The target was a bacterial Roadblock/LC7 domain-containing protein: MAVVTKVEQMNGVLRNLSHSSADIIGSAILTSDGFVVASMLPAELNEEMISAMAATLLGAGEQIANEVVKSSLEQAFVKAKEGYVFVNAITEHEVLLILTTSRVKLGLIFMEARKRSEELLKVL

The starting design was a minibinder of 93 residues: PSEELIIAVSLTFNLYFLFERIPRKGEFNKENLNRAVLLVKKILRKIKEAKEMTEKEKKEVKKRVKEIILNFLERAKGEKGDYSELKKLARKI

Predicted structure:
């Protein structure tokens, strides 16, 4: 019986996420400090830069949530003309990043982000 | 700005946010202190390896990293933990 590693399980979750919609460009699991844990990002993208910037977005969102709303951040996202960047807290230290086209159905991504985060909790 | 500078600056902000989260949640534990050490080392490595950052940019990022570490160490006074590696890194900057 083969043992599936954490990395292989995480990659499986990201693969399933990618297959849920043609509008998902890529995804990754990051630390809140900006390190890549697992990645399904297009090869032409600089994943080190994206992971560092995504963690910064989360950190700023977390600070706003704590200082203004007095609660923990669950997600942040950027809506751009040609697409979205979603950053979703999985744990205190792990983050799910999702890149999409502008055509993605937001309800789908919110549902998928929640579903995949729950699956990732069992692995992380 | 170069990708190298964007990475270094972003990671420096991430260090600041980590050092804000630790006191806010009372998580002065070995795991979070180790995460901070690894993040500082990554920033310094990126600066050392940088080919497109100017000497001024490198100096400013290092200065900001040192300030962030020292501010955290001041806020951590009285908290149990091993701060020796963070102190060592701050002195080397």
């Amino acid at each position: 019986m083969a043992v599936v590693t954490k990395v292989e399980q995480m990659n499986g979750v990201l693969r399933n996420l990618s297959h849920s919609s043609a509008d998902i460009i890529g995804s990754a699991i990051l630390t809140s400090d900006g390190f890549v844990v697992a990645s399904m990002l297009p090869a032409e993208l600089n994943e080190e830069m994206i992971s560092a910037m995504a963690a910064t977005l989360l950190g700023a969102g977390e600070q706003i949530a704590n200082e203004v709303v007095k609660s923990s951040l669950e997600q942040a996202f950027v809506k751009a003309k040609e697409g979205y960047v979603f950053v979703n807290a999985i744990t205190e230290h792990e983050v799910l990043l999702i890149l999409t086209t502008s055509r993605v159905k937001l309800g789908l991504i919110f549902m998928e982000a929640r579903k995949r985060s729950e699956e990732l909790l069992k692995v992380l | 700005p170069s990708e190298e500078l964007i990475i270094a600056v972003s990671l420096t902000f991430n260090l600041y946010f980590l050092f804000e989260r630790i006191p806010r949640k009372g998580e002065f534990n070995k795991e979070n202190l180790n995460r901070a050490v690894l993040l500082v080392k990554k920033i310094l490595r990126k600066i050392k390896e940088a080919k497109e950052m100017t000497e001024k940019e490198k100096k400013e990022v290092k200065k900001r990293v040192k300030e962030i570490i020292l501010n955290f160490l001041e806020r951590a006074k009285g908290e149990k933990g091993d701060y020796s590696e963070l102190k060592k890194l701050a002195r080397k900057i």

The site centred on a helical stretch of the target, where Met49 and Met53 offered nonpolar surface beside the small residues Ala52, Ala55, Thr56, Gly59 and Ala60. Target loops added Asp33, Phe35, Glu92 and His93. The binder laid its first helix along this stretch, and its second reached the loops. All structures and outcomes here were computed, and none was measured.

## Candidate 1

Introduced into the binder, S10A and L70E left predicted affinity about the same. Binder Ala10, in the first helix, sat against target Ala52 and Met53 as serine had, and kept the backbone hydrogen bond to Thr56, so the hydroxyl seemed dispensable. Position 70, in the third helix, made no lasting contact either way. The starting design remained the parent sequence, the best so far.

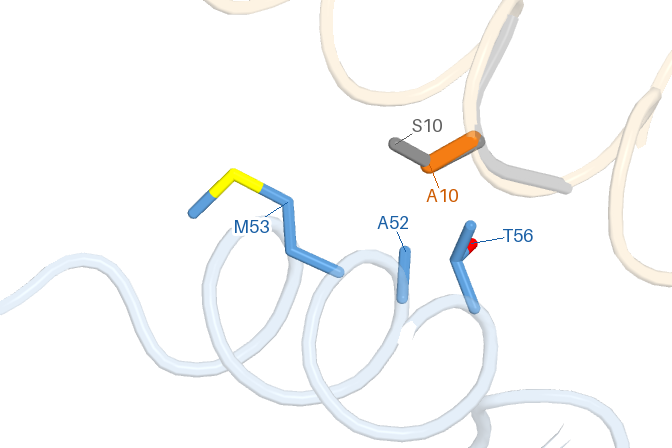
S10A is shown with the old side chain in gray, the new in orange, and target Ala52, Met53 and Thr56 in blue. Throughout, dashed lines are the polar contacts of just the one model drawn; some don't hold up in repeat predictions, and the text doesn't count them.

## Candidate 2

Relative to the parent sequence, the E31R and L38V variant was predicted to bind about the same. In the binder's second helix, Arg31 rested on target His93, which glutamate had only grazed, while position 38 stayed out of contact. Neither mutation was kept.

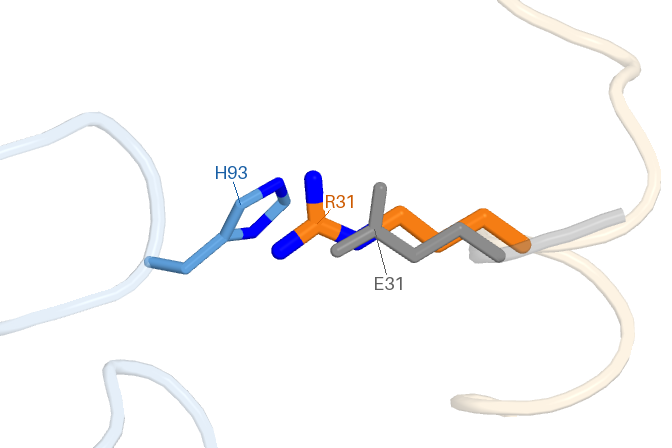
E31R is shown with target His93.

## Candidate 3

For the I7V, L18N and L38P variant, expected binding was far weaker than the parent's. Binder Ile7 had leaned on target Glu48 and Met49, and Leu18 had brushed target Asp33. The variant could not be placed reliably and was dropped. Proline may have disrupted the second helix, though its effect was not isolated.

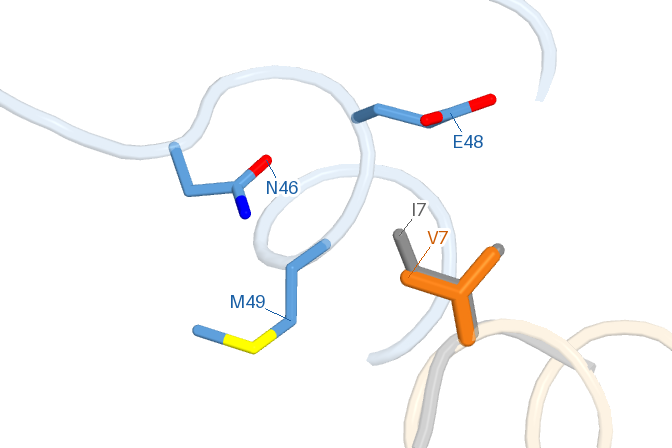
I7V is shown with target Asn46, Glu48 and Met49.

## Candidate 4

F17Q, E20S, R24T and L39N appeared to impair predicted binding severely and were discarded. Binder Phe17 had covered target Thr56, Gly59, Ala60 and Gln63, Arg24 had met target Asn66, and Leu39 had lain against target Asp33 and Phe35. No trustworthy arrangement emerged, but making two hydrophobic contact residues polar was a plausible cause.

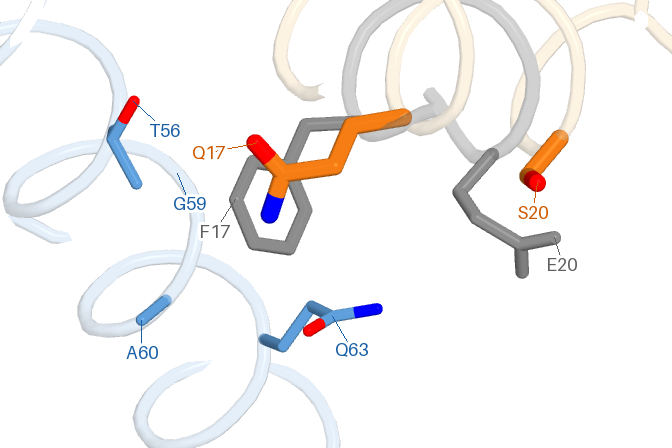
F17Q and E20S are shown with target Thr56, Gly59, Ala60 and Gln63.

## Candidate 5

Incorporating E3D, I6N, S10A and K46T boosted predicted affinity. Binder Asp3 kept the hydrogen bond to target Asn46, and Ala10 kept serine's contacts. Binder Asn6 held target Met49 but lost Met53, and Thr46 gave up a salt bridge to target Glu48. These contacts did not explain the gain. All four mutations entered the parent sequence.

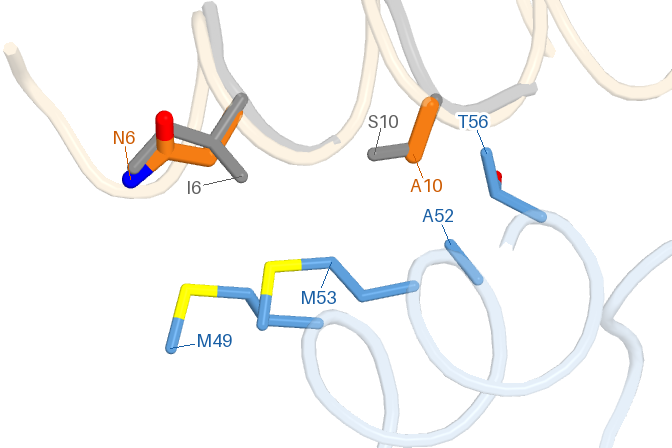
S10A and I6N are shown with target Met49, Ala52, Met53 and Thr56.

## Candidate 6

Introduced together, D3E, N6I and A8V compromised predicted affinity and were not kept. Binder Glu3 added packing against target Asn46, Ile6 regained target Met53, and position 8 remained off the interface. Binder Phe17 lost touch with target Gln63, but the contacts offered no clear cause.

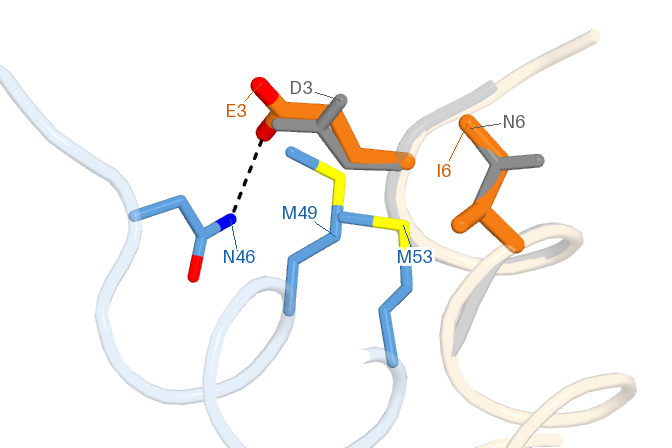
D3E and N6I are shown with target Asn46, Met49 and Met53.

## Candidate 7

Relative to the parent sequence, the D3S and F17N variant was predicted to bind far worse. Binder Ser3 scarcely reached target Asn46 and Met49, and Asn6 shifted from target Met49 to Met53. Binder Asn17 touched target Gly59 and hydrogen-bonded to Gln63 but left Thr56 and Ala60. The smaller side chains probably loosened the helix at two separate points, and the parent stood.

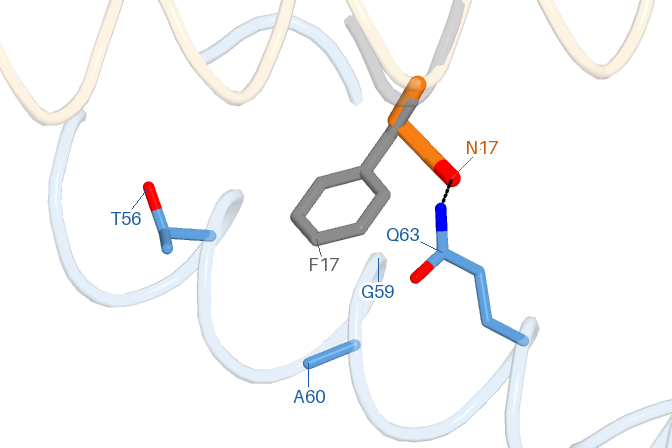
F17N is shown with target Thr56, Gly59, Ala60 and Gln63.

## Candidate 8

For the A10N and F17Y variant, expected binding was on par with the parent's. Binder Tyr17 preserved phenylalanine's contacts, suggesting that either ring could lie over the target's small residues. Binder Asn10 added a hydrogen bond to target Thr56, and Asn6 reached target Met53, without net benefit. The parent was retained.

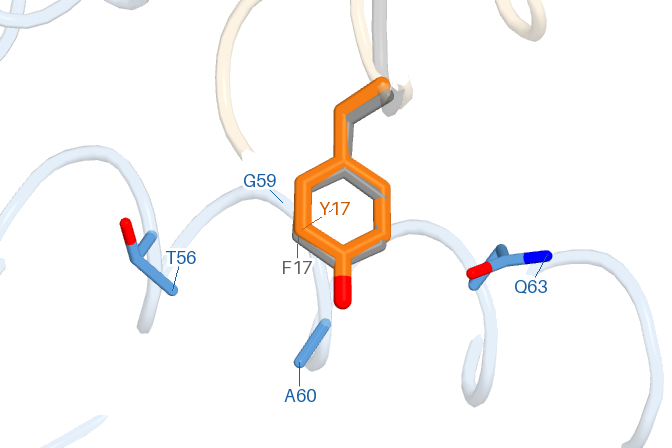
F17Y is shown with target Thr56, Gly59, Ala60 and Gln63.

## Candidate 9

N14F, F17E, L18Y and R24K appeared to weaken modelled binding greatly, leaving no dependable complex. Binder Asn14 had hydrogen-bonded to the target backbone at Asp33, Ala52 and Thr56, and to the Thr56 side chain. A phenyl ring cannot make such bonds, but position 17 lost its ring at the same time, so the blame could not be divided. The set was rejected.

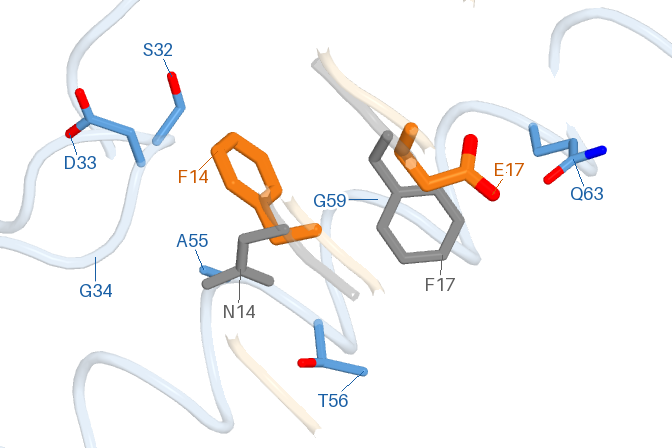
N14F and F17E are shown with target Asp33, Ala55, Thr56, Gly59 and Gln63.

## Candidate 10

Incorporating N6I and P23I raised predicted affinity. Binder Ile6 spanned target Met49 and Met53, where asparagine had met only Met49. Binder Ile23 made no steady contact, though removing proline may have stabilized the first helix. Both N6I and the loss of binder Phe17's contact with target Gln63 recurred from candidate 6, so the accompanying mutations evidently mattered. This became the parent sequence.

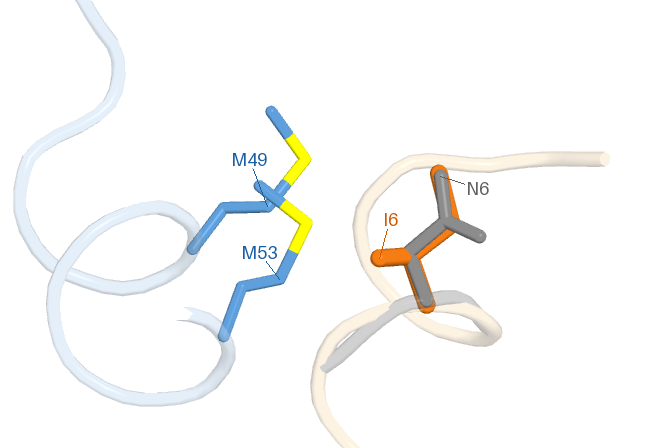
N6I is shown with target Met49 and Met53.

## Candidate 11

Introduced into the binder, I6L, I7M, F17Q and R21E sharply lowered predicted affinity and were dropped. Binder Met7 preserved isoleucine's contacts, but Leu6 lost target Met53, Gln17 lost target Ala60, and Arg24 left target Asn66. Binder position 21 traded a salt bridge with target Glu62 for a negative charge near Glu92. Thinner packing and repulsion probably both contributed.

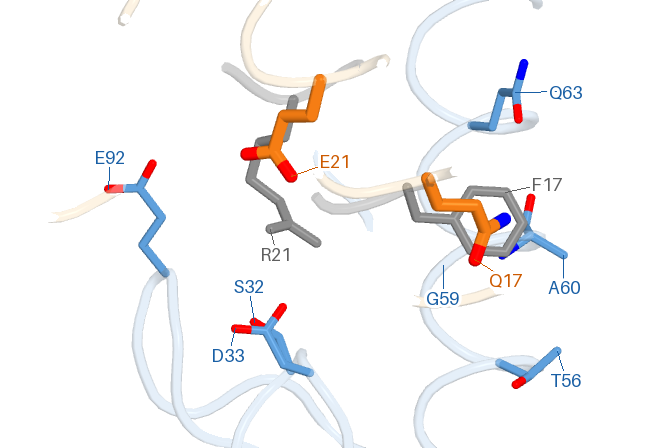
F17Q and R21E are shown with target Thr56, Gly59, Ala60, Gln63 and Glu92.

## Candidate 12

Relative to the parent sequence, the N14D, F17L, L18K and K42R variant was predicted to bind far worse. Its placement was uncertain, and it was discarded. Binder Lys42 had engaged target Phe35 and Glu48. Aspartate at binder position 14 could not donate asparagine's side-chain hydrogen bonds and may have repelled target Asp33, while position 17 again lost its ring.

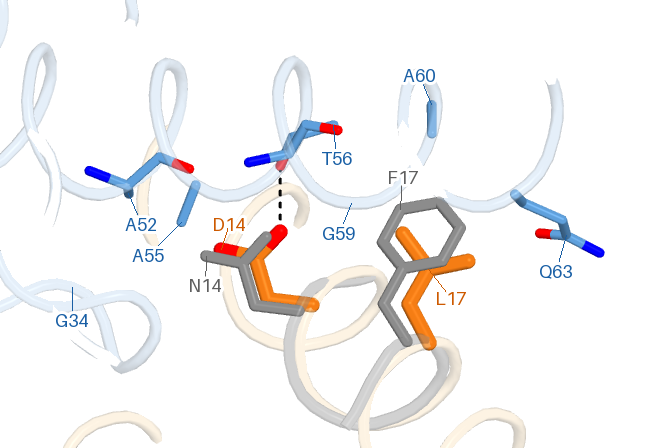
N14D and F17L are shown with target Gly34, Ala52, Ala55, Thr56, Gly59 and Ala60.

## Candidate 13

For the I7V, R21Q, R24A and R35Q variant, expected binding was far weaker, and no reliable complex was obtained. Binder Arg21 and Arg24 had formed salt bridges with target Glu62, and Arg35 had hydrogen-bonded to target His93. Removing positive charges beside an acidic surface plausibly hurt, although shortening binder Ile7 could also have mattered. The parent stood.

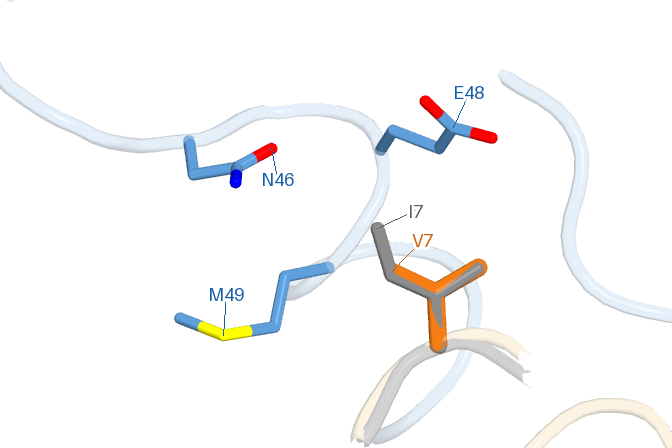
I7V is shown with target Asn46, Glu48 and Met49.

## Candidate 14

D3E, R21K and T46K appeared to impair predicted binding and were not adopted. Binder Glu3 kept aspartate's contacts, while Lys21 left target Glu62 for the backbone of Glu92. Binder Lys46 paired with target Glu48, but binder Lys42 lost that same partner, so the salt bridge merely moved. Losing the Glu62 pairing may have outweighed a new hydrogen bond from binder Arg24 to target Asn66.

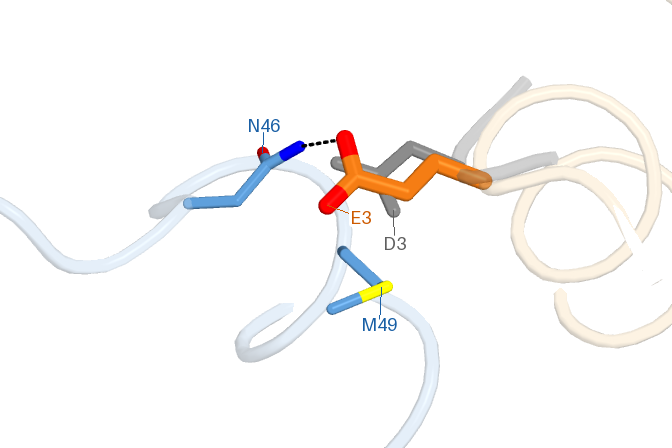
D3E is shown with target Asn46 and Met49.

## Candidate 15

Incorporating D3E, V9E and F13K improved predicted affinity. Binder Glu3 added packing against target Asn46, Lys13 rested on target Thr56 as phenylalanine had, and Phe17 regained contact with that threonine. Binder Glu9 stayed off the target but, a turn from Lys13, might have steadied the helix through charge pairing. D3E had also appeared in two poorer candidates and could not be credited alone. All three were carried forward.

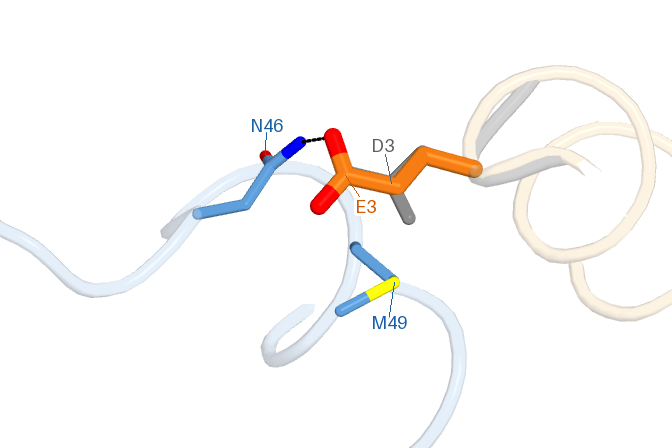
D3E is shown with target Asn46 and Met49.

## Candidate 16

Introduced together, L18Y, R24Y, K25V and E31D severely compromised predicted affinity. Binder Tyr24 lay against target Asn66 and Glu67 and hydrogen-bonded to the Asn66 backbone, while binder Tyr18 and Asp31 made no lasting contact. Binder Val25 forfeited the salt bridge to target Glu92, and Arg35 lost its bonds to target Ser32 and Asp33. These polar losses probably outweighed the new packing, and the parent was retained.

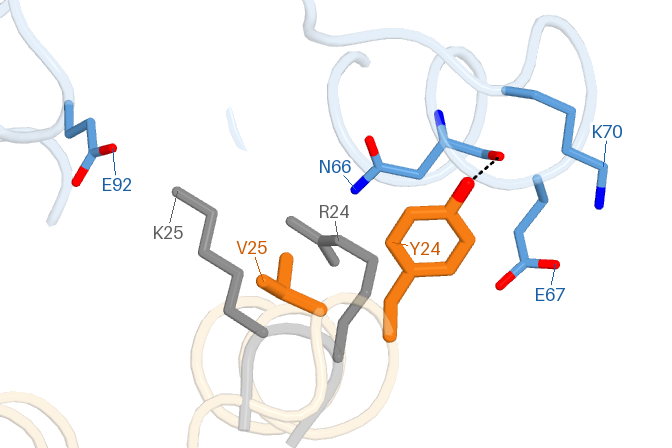
R24Y and K25V are shown with target Asn66, Glu67, Lys70 and Glu92.

## The resulting design

Candidate 15 was the best overall, with far better predicted binding than the start and the net mutations V9E, S10A, F13K, P23I and K46T.

Its sequence was: PSEELIIAEALTKNLYFLFERIIRKGEFNKENLNRAVLLVKKILRTIKEAKEMTEKEKKEVKKRVKEIILNFLERAKGEKGDYSELKKLARKI

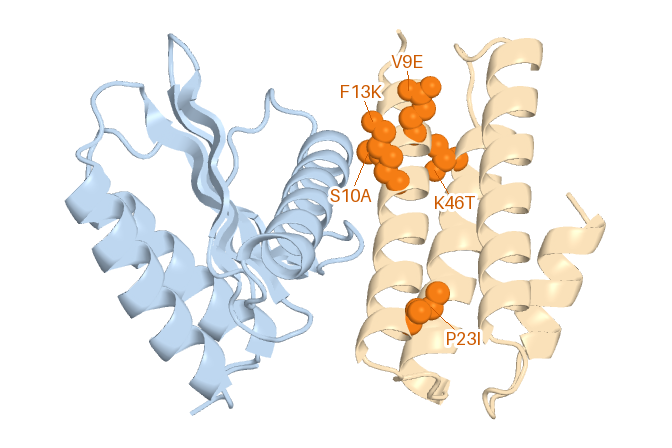
The final complex is shown with the target in pale blue, the binder in pale orange, and side chains that differ from the start as orange spheres.

The predictions favored a binder whose first helix carried most of the interface. An acidic residue at position 3 reached target Asn46, and isoleucines at 6 and 7 covered the target's methionine patch. Position 10 accepted alanine, serine or asparagine, and position 13 needed no ring. Binder Asn14 supplied an amide for hydrogen bonds to the target backbone, and phenylalanine or tyrosine at 17 covered target Gly59 and Ala60.

Around this core, the predictions favored positive charges facing the target's acids: binder Arg21, Lys25, Arg35 and Lys42 paired with target Glu62, Glu92, Asp33 and Glu48, respectively, while binder Leu39 rested on target Phe35. They argued against replacing Asn14, losing the ring at 17, removing or reversing those charges, or putting proline in the second helix, although each warning came from candidates with several mutations.